Engineer: A tryptophan on one of the target's strands marks this site, among several tyrosines and close to a helix with aromatic residues of its own. The target is a YolD-like family protein from Thermoactinomycetaceae, possibly a single domain of it, and the binder is a 66-residue minibinder.

Target sequence: MLAASFHKWYETQRHNMVTNRPAATYHPPARDEDERQYMTFLLEESYELQKPVIVIYAGKYSPLQFYGRIKKIHPYEEWFIMANGEWKKKITFDQLIEVDPL

Starting binder: SSKKEKIKKLKELAKKYGVKIGEEPAPERALMILVKMILQPFQEEAEEDPKIFNKLSREAMKIMNQ

Predicted complex (target, then binder):
């Protein structure tokens, strides 16, 4: 189950990255307001608990993932910053696809 | 090979590619999370040049499939 799910994710990432630049950019699934609010709640909860999460966010050509902690949430400007050691990533709410609280 | 041996090899692979492991994953999900941690510094670069990401991905998958 977990190994098979990871293998499918890996195959998708590898396929998307192996080909020359795709003809079209990646467009994440539309989210309704309730889904956006729930994901925001998960980000805030993870920030308050200082608990690492996996965030799936929209890259230019494919969904990408970041495992780390939420270091800052800016709700008015609609972005947050994740970090894992030296690696930091600013992700906008428009890029956000999924929050896996682990 | 055992889960502990795979974790050791993945940490050695991370060191080979200069990836410092910041957050130690929970033991029950360690293999999946380690592979994601090792690959995440290279995924955005791969959108333009996938060479390093693809090579690292193949090495990680060999370890996972042992």
């Amino acid at each position: 189950m977990l190994a098979a799910s990871f293998h499918k994710w890996y195959e998708t990432q590898r396929h998307n990255m192996v080909t020359n630049r795709p003809a079209a950019t990646y467009h994440p699934p539309a989210r309704d307001e309730d889904e956006r609010q729930y994901m925001t709640f998960l980000l805030e909860e993870s920030y308050e608990l200082q608990k690492p999460v996996i965030v799936i966010y929209a890259g230019k050509y494919s969904p990408l993932q970041f495992y780390g902690r939420i270091k800052k949430i800016h709700p008015y400007e609609e972005w947050f910053i994740m970090a894992n050691g030296e690696w930091k990533k600013k992700i906008t709410f428009d890029q956000l696809i999924e929050v896996d609280p682990l | 090979s055992s889960k502990k041996e795979k974790i050791k090899k993945l940490k050695e692979l991370a060191k080979k590619y200069g990836v410092k492991i910041g957050e130690e994953p929970a033991p029950e999900r360690a293999l999946m999370i380690l592979v994601k941690m090792i690959l995440q510094p290279f995924q955005e670069e791969a959108e333009e040049d996938p060479k390093i990401f693809n090579k690292l991905s193949r090495e990680a998958m060999k370890i996972m499939n042992q």

How should I read the comparisons?

Analyst: Every structure and outcome here reflects a computed picture of the interface, and none is a laboratory measurement.

Engineer: The first trial pairs Q43A in the binder's third helix with S57L in its fourth. What happens?

Analyst: The pair is predicted to destabilize the complex, so the starting design stays. Binder Gln43 hydrogen-bonds to the target's Tyr57 and Gln65 backbone and rests against its Leu64, while binder Ser57 lies against target Tyr10. Alanine cannot make those side-chain bonds, which may explain the loss. However, the variant has no reliably modelled binding arrangement, and the two replacements cannot be judged separately.

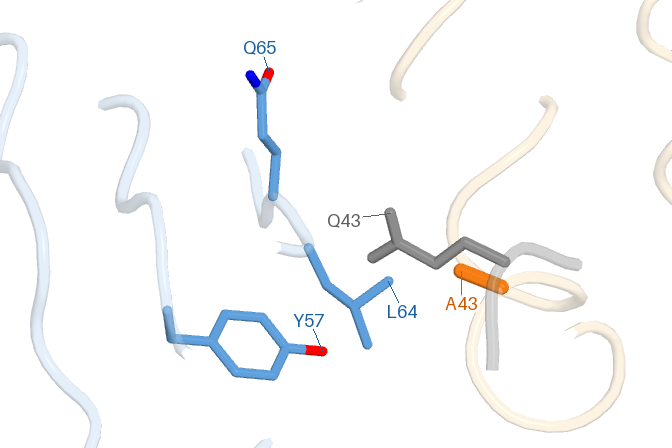
Q43A with target Tyr57, Leu64 and Gln65, showing the old side chain in gray, the new one in orange and target residues in blue. Here and below, any dashes link polar atoms that lie close in one sampled model; the text goes by what most predictions agree on, which may be fewer bonds.

Engineer: What about A26P, in the loop before the binder's second helix?

Analyst: Predicted affinity increases, making this the best design so far. Alanine has no stable contact, and proline only grazes target Tyr67. Elsewhere, binder Glu48 gains a salt bridge to target Lys60, and binder Lys36 leaves target Ile54. Proline may stiffen the loop in a useful shape, since its direct contact explains little.

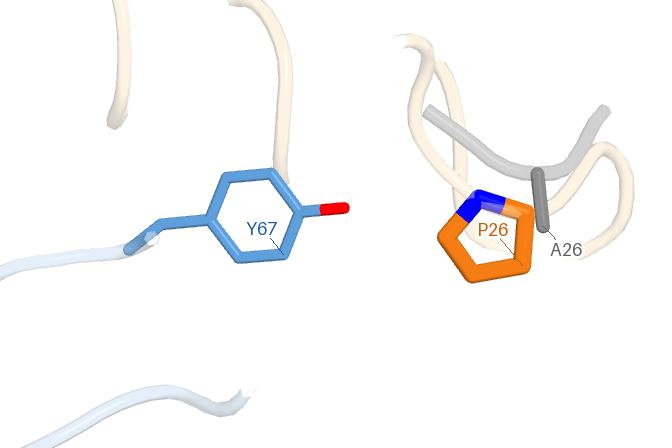
A26P beside target Tyr67.

Engineer: With Pro26 carried forward, how does K36I in the binder's second helix fare?

Analyst: It is predicted to stabilize the complex greatly, and it is kept. Lysine touches and hydrogen-bonds to target Gln65. Isoleucine gives up that bond but packs against the target's Ile54, Gln65 and Phe66. A branched hydrocarbon probably suits this largely nonpolar strand surface better than a charged group does. The gain comes even though binder Lys20 loses contact with target Glu86 and binder Glu47 loses its bond to the target's Tyr61 backbone.

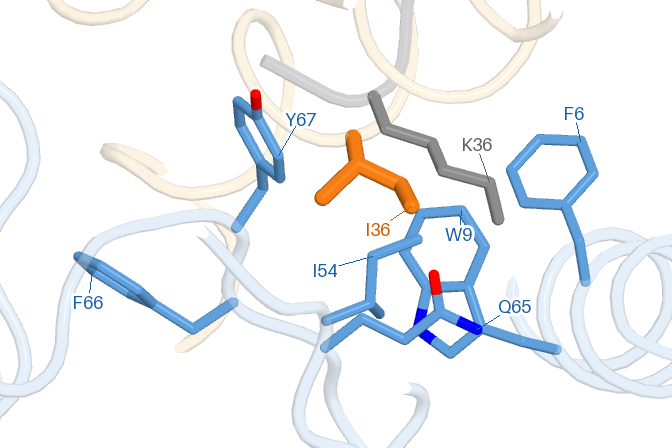
K36I among target Phe6, Trp9, Ile54, Gln65, Phe66 and Tyr67.

Engineer: And E48L in the binder's third helix, together with R58M in its fourth?

Analyst: Predicted affinity decreases, and neither is adopted. Leucine removes binder Glu48's salt bridge with target Lys60 and finds no lasting partner. Methionine reaches target Met17, whereas binder Arg58 has no consistent contact. The lost charge pair may outweigh the added packing, though this trial does not isolate either replacement.

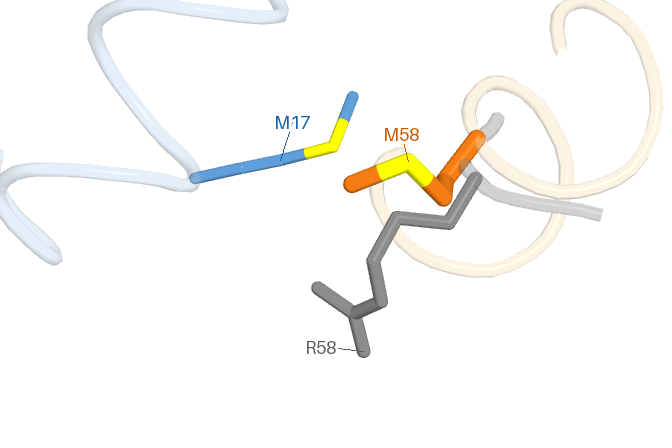
R58M next to target Met17.

Engineer: What do E23K and R29V do together in the binder loop that holds Pro26?

Analyst: They are predicted to destabilize the complex severely and are dropped. Binder Glu23 forms a salt bridge with target Arg69, lies against target Tyr67 and makes a backbone hydrogen bond to target Asn84. Lysine loses these and puts a positive charge beside that arginine. Valine removes binder Arg29's faint contacts with target Asp100 and Leu102, and binder Ile36 also loses some packing. Charge repulsion is a plausible cause, but the valine may contribute.

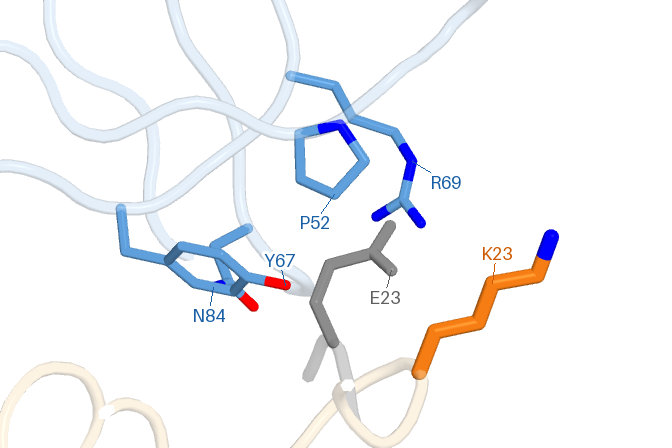
E23K with target Pro52, Tyr67, Arg69 and Asn84.

Engineer: How about E24T, in the same loop?

Analyst: Predicted affinity is essentially unchanged, so binder Glu24 stays. Both glutamate and threonine merely brush target Tyr67, which suggests that the charge at this position does little for the interface.

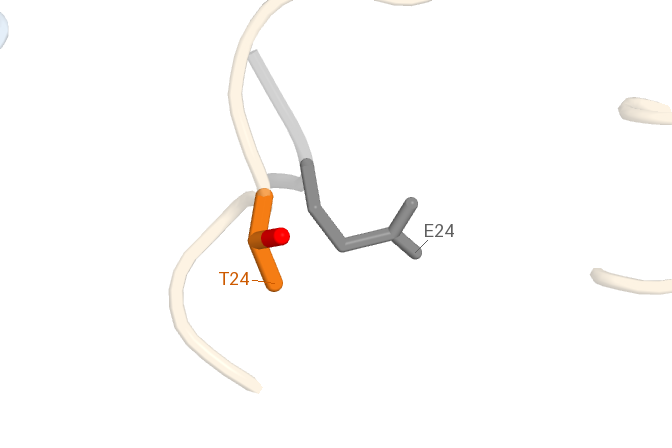
E24T, with no target residue near enough to be drawn.

Engineer: The next trial combines Q40M in the binder's second helix with N54T in its fourth. What is the outcome?

Analyst: The combination is predicted to stabilize the complex, and both join the best design so far. Binder Gln40 touches target Phe66 and hydrogen-bonds to the target's Tyr67 backbone. Methionine trades that bond for broader packing across target Phe66, Asn84 and Trp87, the strand tryptophan. At binder position 54, threonine has less contact with target Met17 than asparagine does, while binder Pro50 now meets that residue. Fitting a flexible, nonpolar side chain against aromatic rings may be what helps, but the credit belongs to the pair.

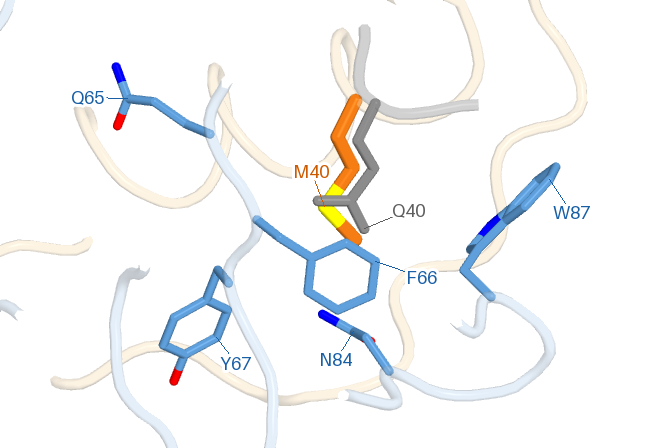
Q40M among target Gln65, Phe66, Tyr67, Asn84 and Trp87.

Engineer: What follows from M37R, also in the binder's second helix?

Analyst: Predicted affinity decreases sharply, so methionine remains. Binder Met37 lies against target Tyr67, whereas arginine contacts target Asn84 instead. The binder's loop suffers too: its Gly22 loses a backbone hydrogen bond to target Asn84, and its Glu23 loses packing against target Arg69 and Asn84. The long, charged side chain seems to give up an aromatic contact and disturb its neighbors.

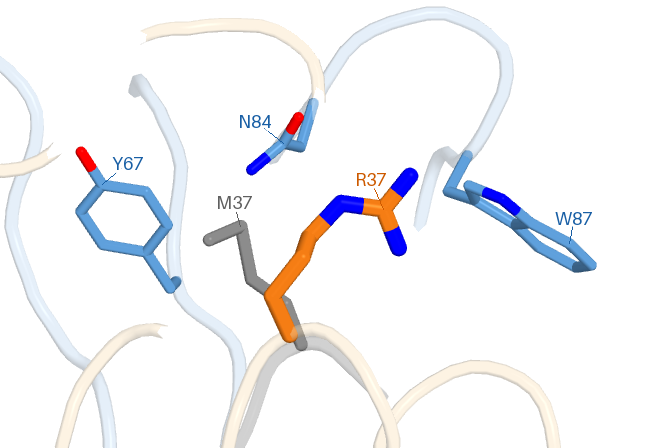
M37R with target Tyr67, Asn84 and Trp87.

Engineer: And P41K, in the link between the binder's second and third helices?

Analyst: It is predicted to destabilize the complex strongly and is not kept. Both residues contact target Trp87, so that contact alone cannot explain it. However, binder Glu44 loses its hydrogen bond to target Tyr57 and its packing against target Leu64, and binder Pro26 leaves target Leu102. Proline's constrained backbone may set the angle between the helices.

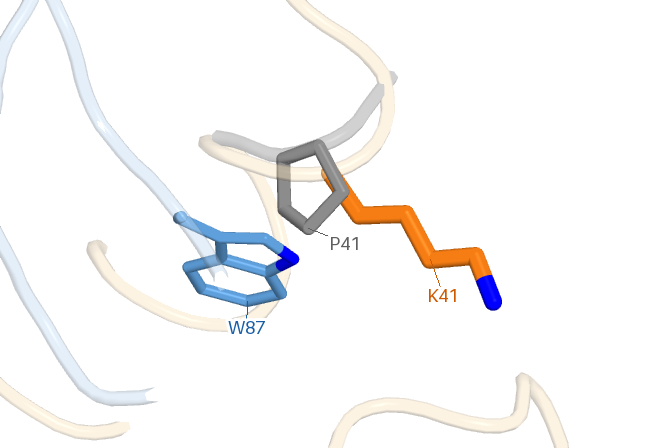
P41K beside target Trp87.

Engineer: What does R29K do, back in the loop before the binder's second helix?

Analyst: It leaves predicted affinity about where it is, and arginine is retained. The salt bridge from binder Arg29 to target Asp100 gives way to a glancing contact between lysine and target Leu102. That bridge appears dispensable, at least when the positive charge is preserved.

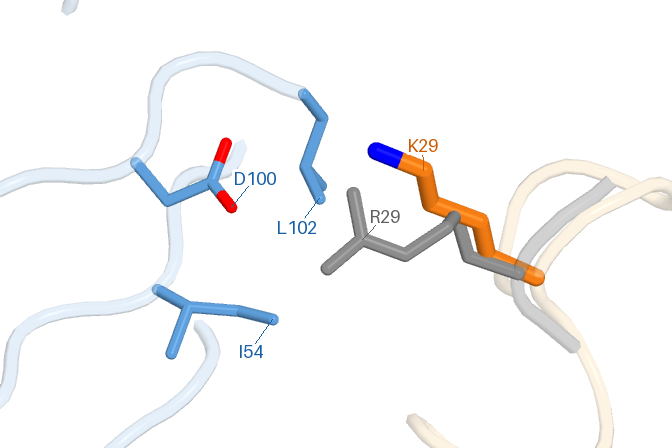
R29K with target Ile54, Asp100 and Leu102.

Engineer: How does T54Q in the binder's fourth helix compare?

Analyst: The complex is predicted to be about as stable, so threonine stays. Glutamine rests more fully against target Met17, which threonine only skims, but the added contact brings no evident benefit.

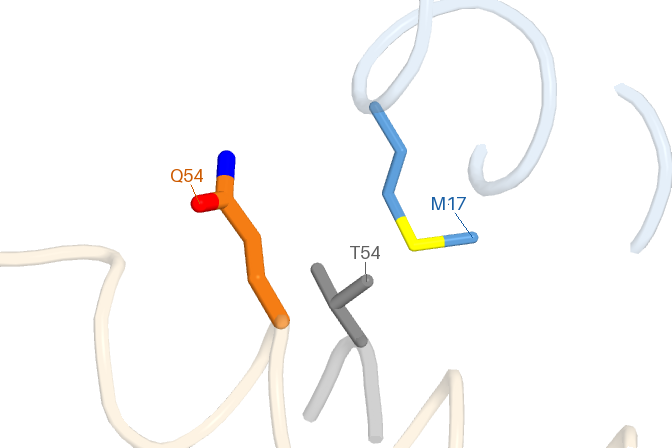
T54Q next to target Met17.

Engineer: What about I33L in the binder's second helix, with P50F in its fourth?

Analyst: Together they decrease predicted affinity and are set aside. Binder Ile33 spans target Ile54, Tyr67 and Leu102, and leucine misses the last of these. Phenylalanine keeps binder Pro50's contact with target Met17 and adds target Tyr10 and Arg14. Meanwhile, binder Pro26 loses target Leu102 and binder Met40 loses target Trp87. A poorer fit around Leu102 or the removal of a proline could be responsible, and the pairing leaves that open.

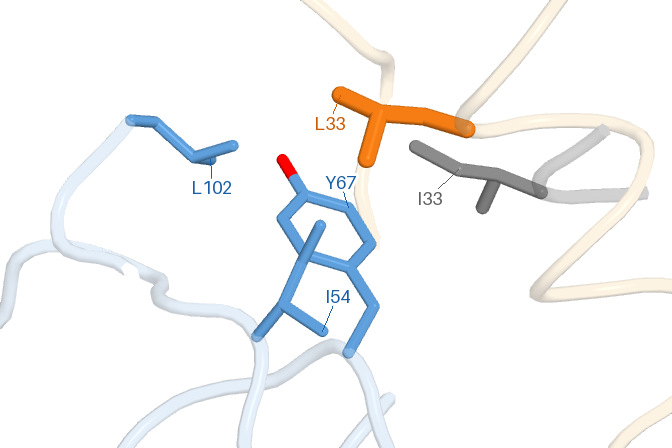
I33L with target Ile54, Tyr67 and Leu102.

Engineer: What is the effect of M61E in the binder's fourth helix?

Analyst: Predicted affinity hardly moves, and methionine stays. Binder Met61 touches target Phe6 and Tyr10, while glutamate keeps only the tyrosine. This position may be exposed enough to accommodate a charge.

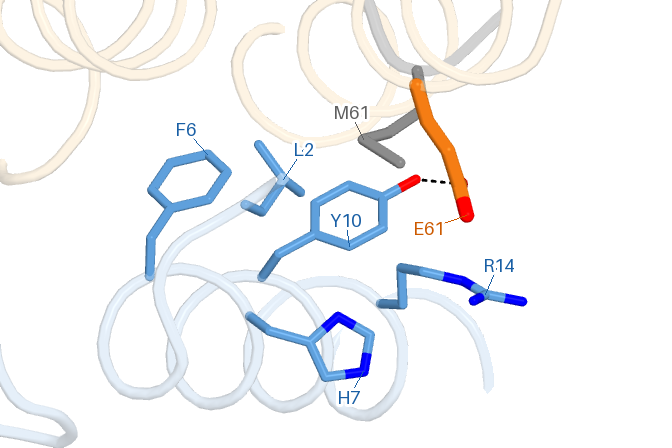
M61E among target Leu2, Phe6, His7, Tyr10 and Arg14.

Engineer: And T54V, in that same helix?

Analyst: It is predicted neither to stabilize nor to destabilize the complex appreciably, so it is not adopted. Valine swaps threonine's hydroxyl for a methyl group and makes fuller contact with target Met17, while binder Met40 loses target Trp87. A more nonpolar side chain here seems to offer no net advantage.

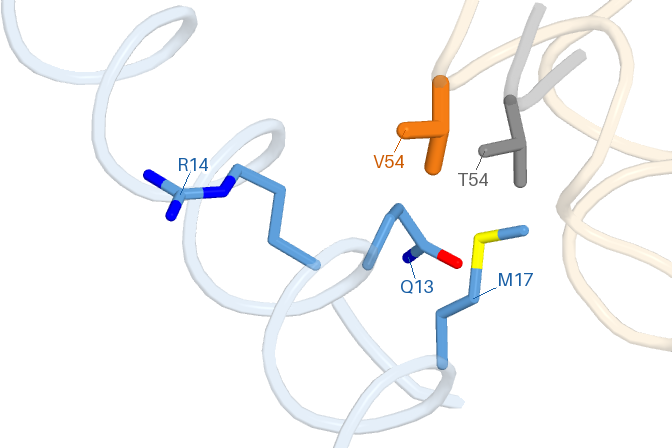
T54V with target Gln13, Arg14 and Met17.

Engineer: How does Q43L in the binder's third helix turn out?

Analyst: Predicted affinity decreases by a large margin, and glutamine remains. Leucine keeps the contact with target Leu64 and adds target Trp9, but cannot hydrogen-bond to the target's Tyr57 or Gln65 backbone. Binder Glu44 also loses packing against target Lys89. Because this replacement comes alone, it suggests that glutamine's polar bonds matter more than extra nonpolar contact, which also fits the earlier trial containing Q43A.

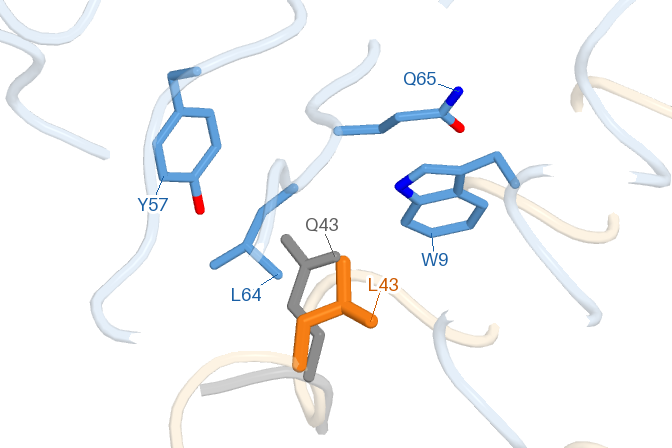
Q43L among target Trp9, Tyr57, Leu64 and Gln65.

Engineer: What happens with T54E in the binder's fourth helix?

Analyst: There is no clear change in predicted affinity, so threonine stays. Its light touch on target Met17 is exchanged for glutamate's packing against target Arg14 and Val18. With threonine, glutamine, valine and glutamate all faring alike, this position appears tolerant.

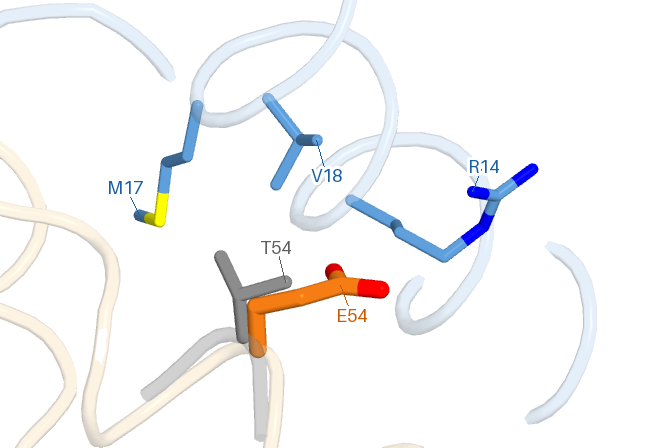
T54E with target Arg14, Met17 and Val18.

Engineer: Which design is best overall?

Analyst: The one carrying A26P, K36I, Q40M and N54T. Its predicted affinity is far above the starting design's, and its interface is modelled with confidence.

Final binder: SSKKEKIKKLKELAKKYGVKIGEEPPPERALMILVIMILMPFQEEAEEDPKIFTKLSREAMKIMNQ

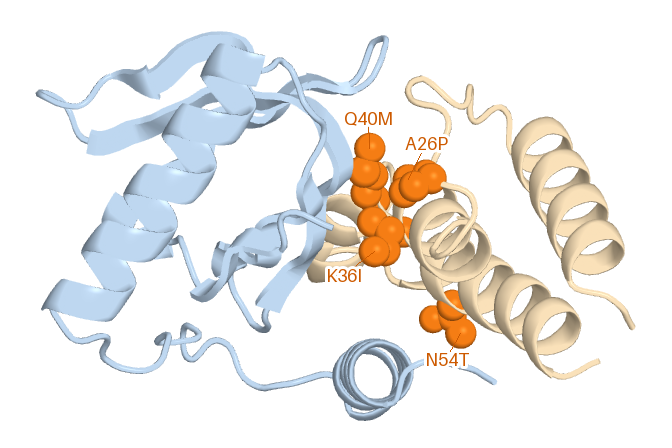
The whole final complex, with the target in pale blue, the binder in pale orange and side chains that differ from the start as orange spheres.

Engineer: So what does this target want from a binder?

Analyst: The predictions favor a nonpolar face on the binder's second helix, with Ile33, Ile36, Met37 and Met40 covering the target's Ile54, Phe66, Tyr67 and Trp87. The evidence is clearest for Ile36 and Met37, where lysine and arginine, respectively, fare far worse. They also favor proline at binder positions 26 and 41, probably for backbone shape.

Around that face, they favor matched polar groups: binder Gln43 bonding to the target's Tyr57 and Gln65 backbone and, judging from paired replacements, binder Glu23 and Glu48 facing target Arg69 and Lys60. Binder positions 24, 54 and 61 tolerate the alternatives tried singly, and position 29 accepts lysine. The predictions argue against positive charge on the nonpolar face or beside target Arg69, against lysine in place of binder Pro41, and against trading binder Gln43's hydrogen bonds for hydrophobic packing.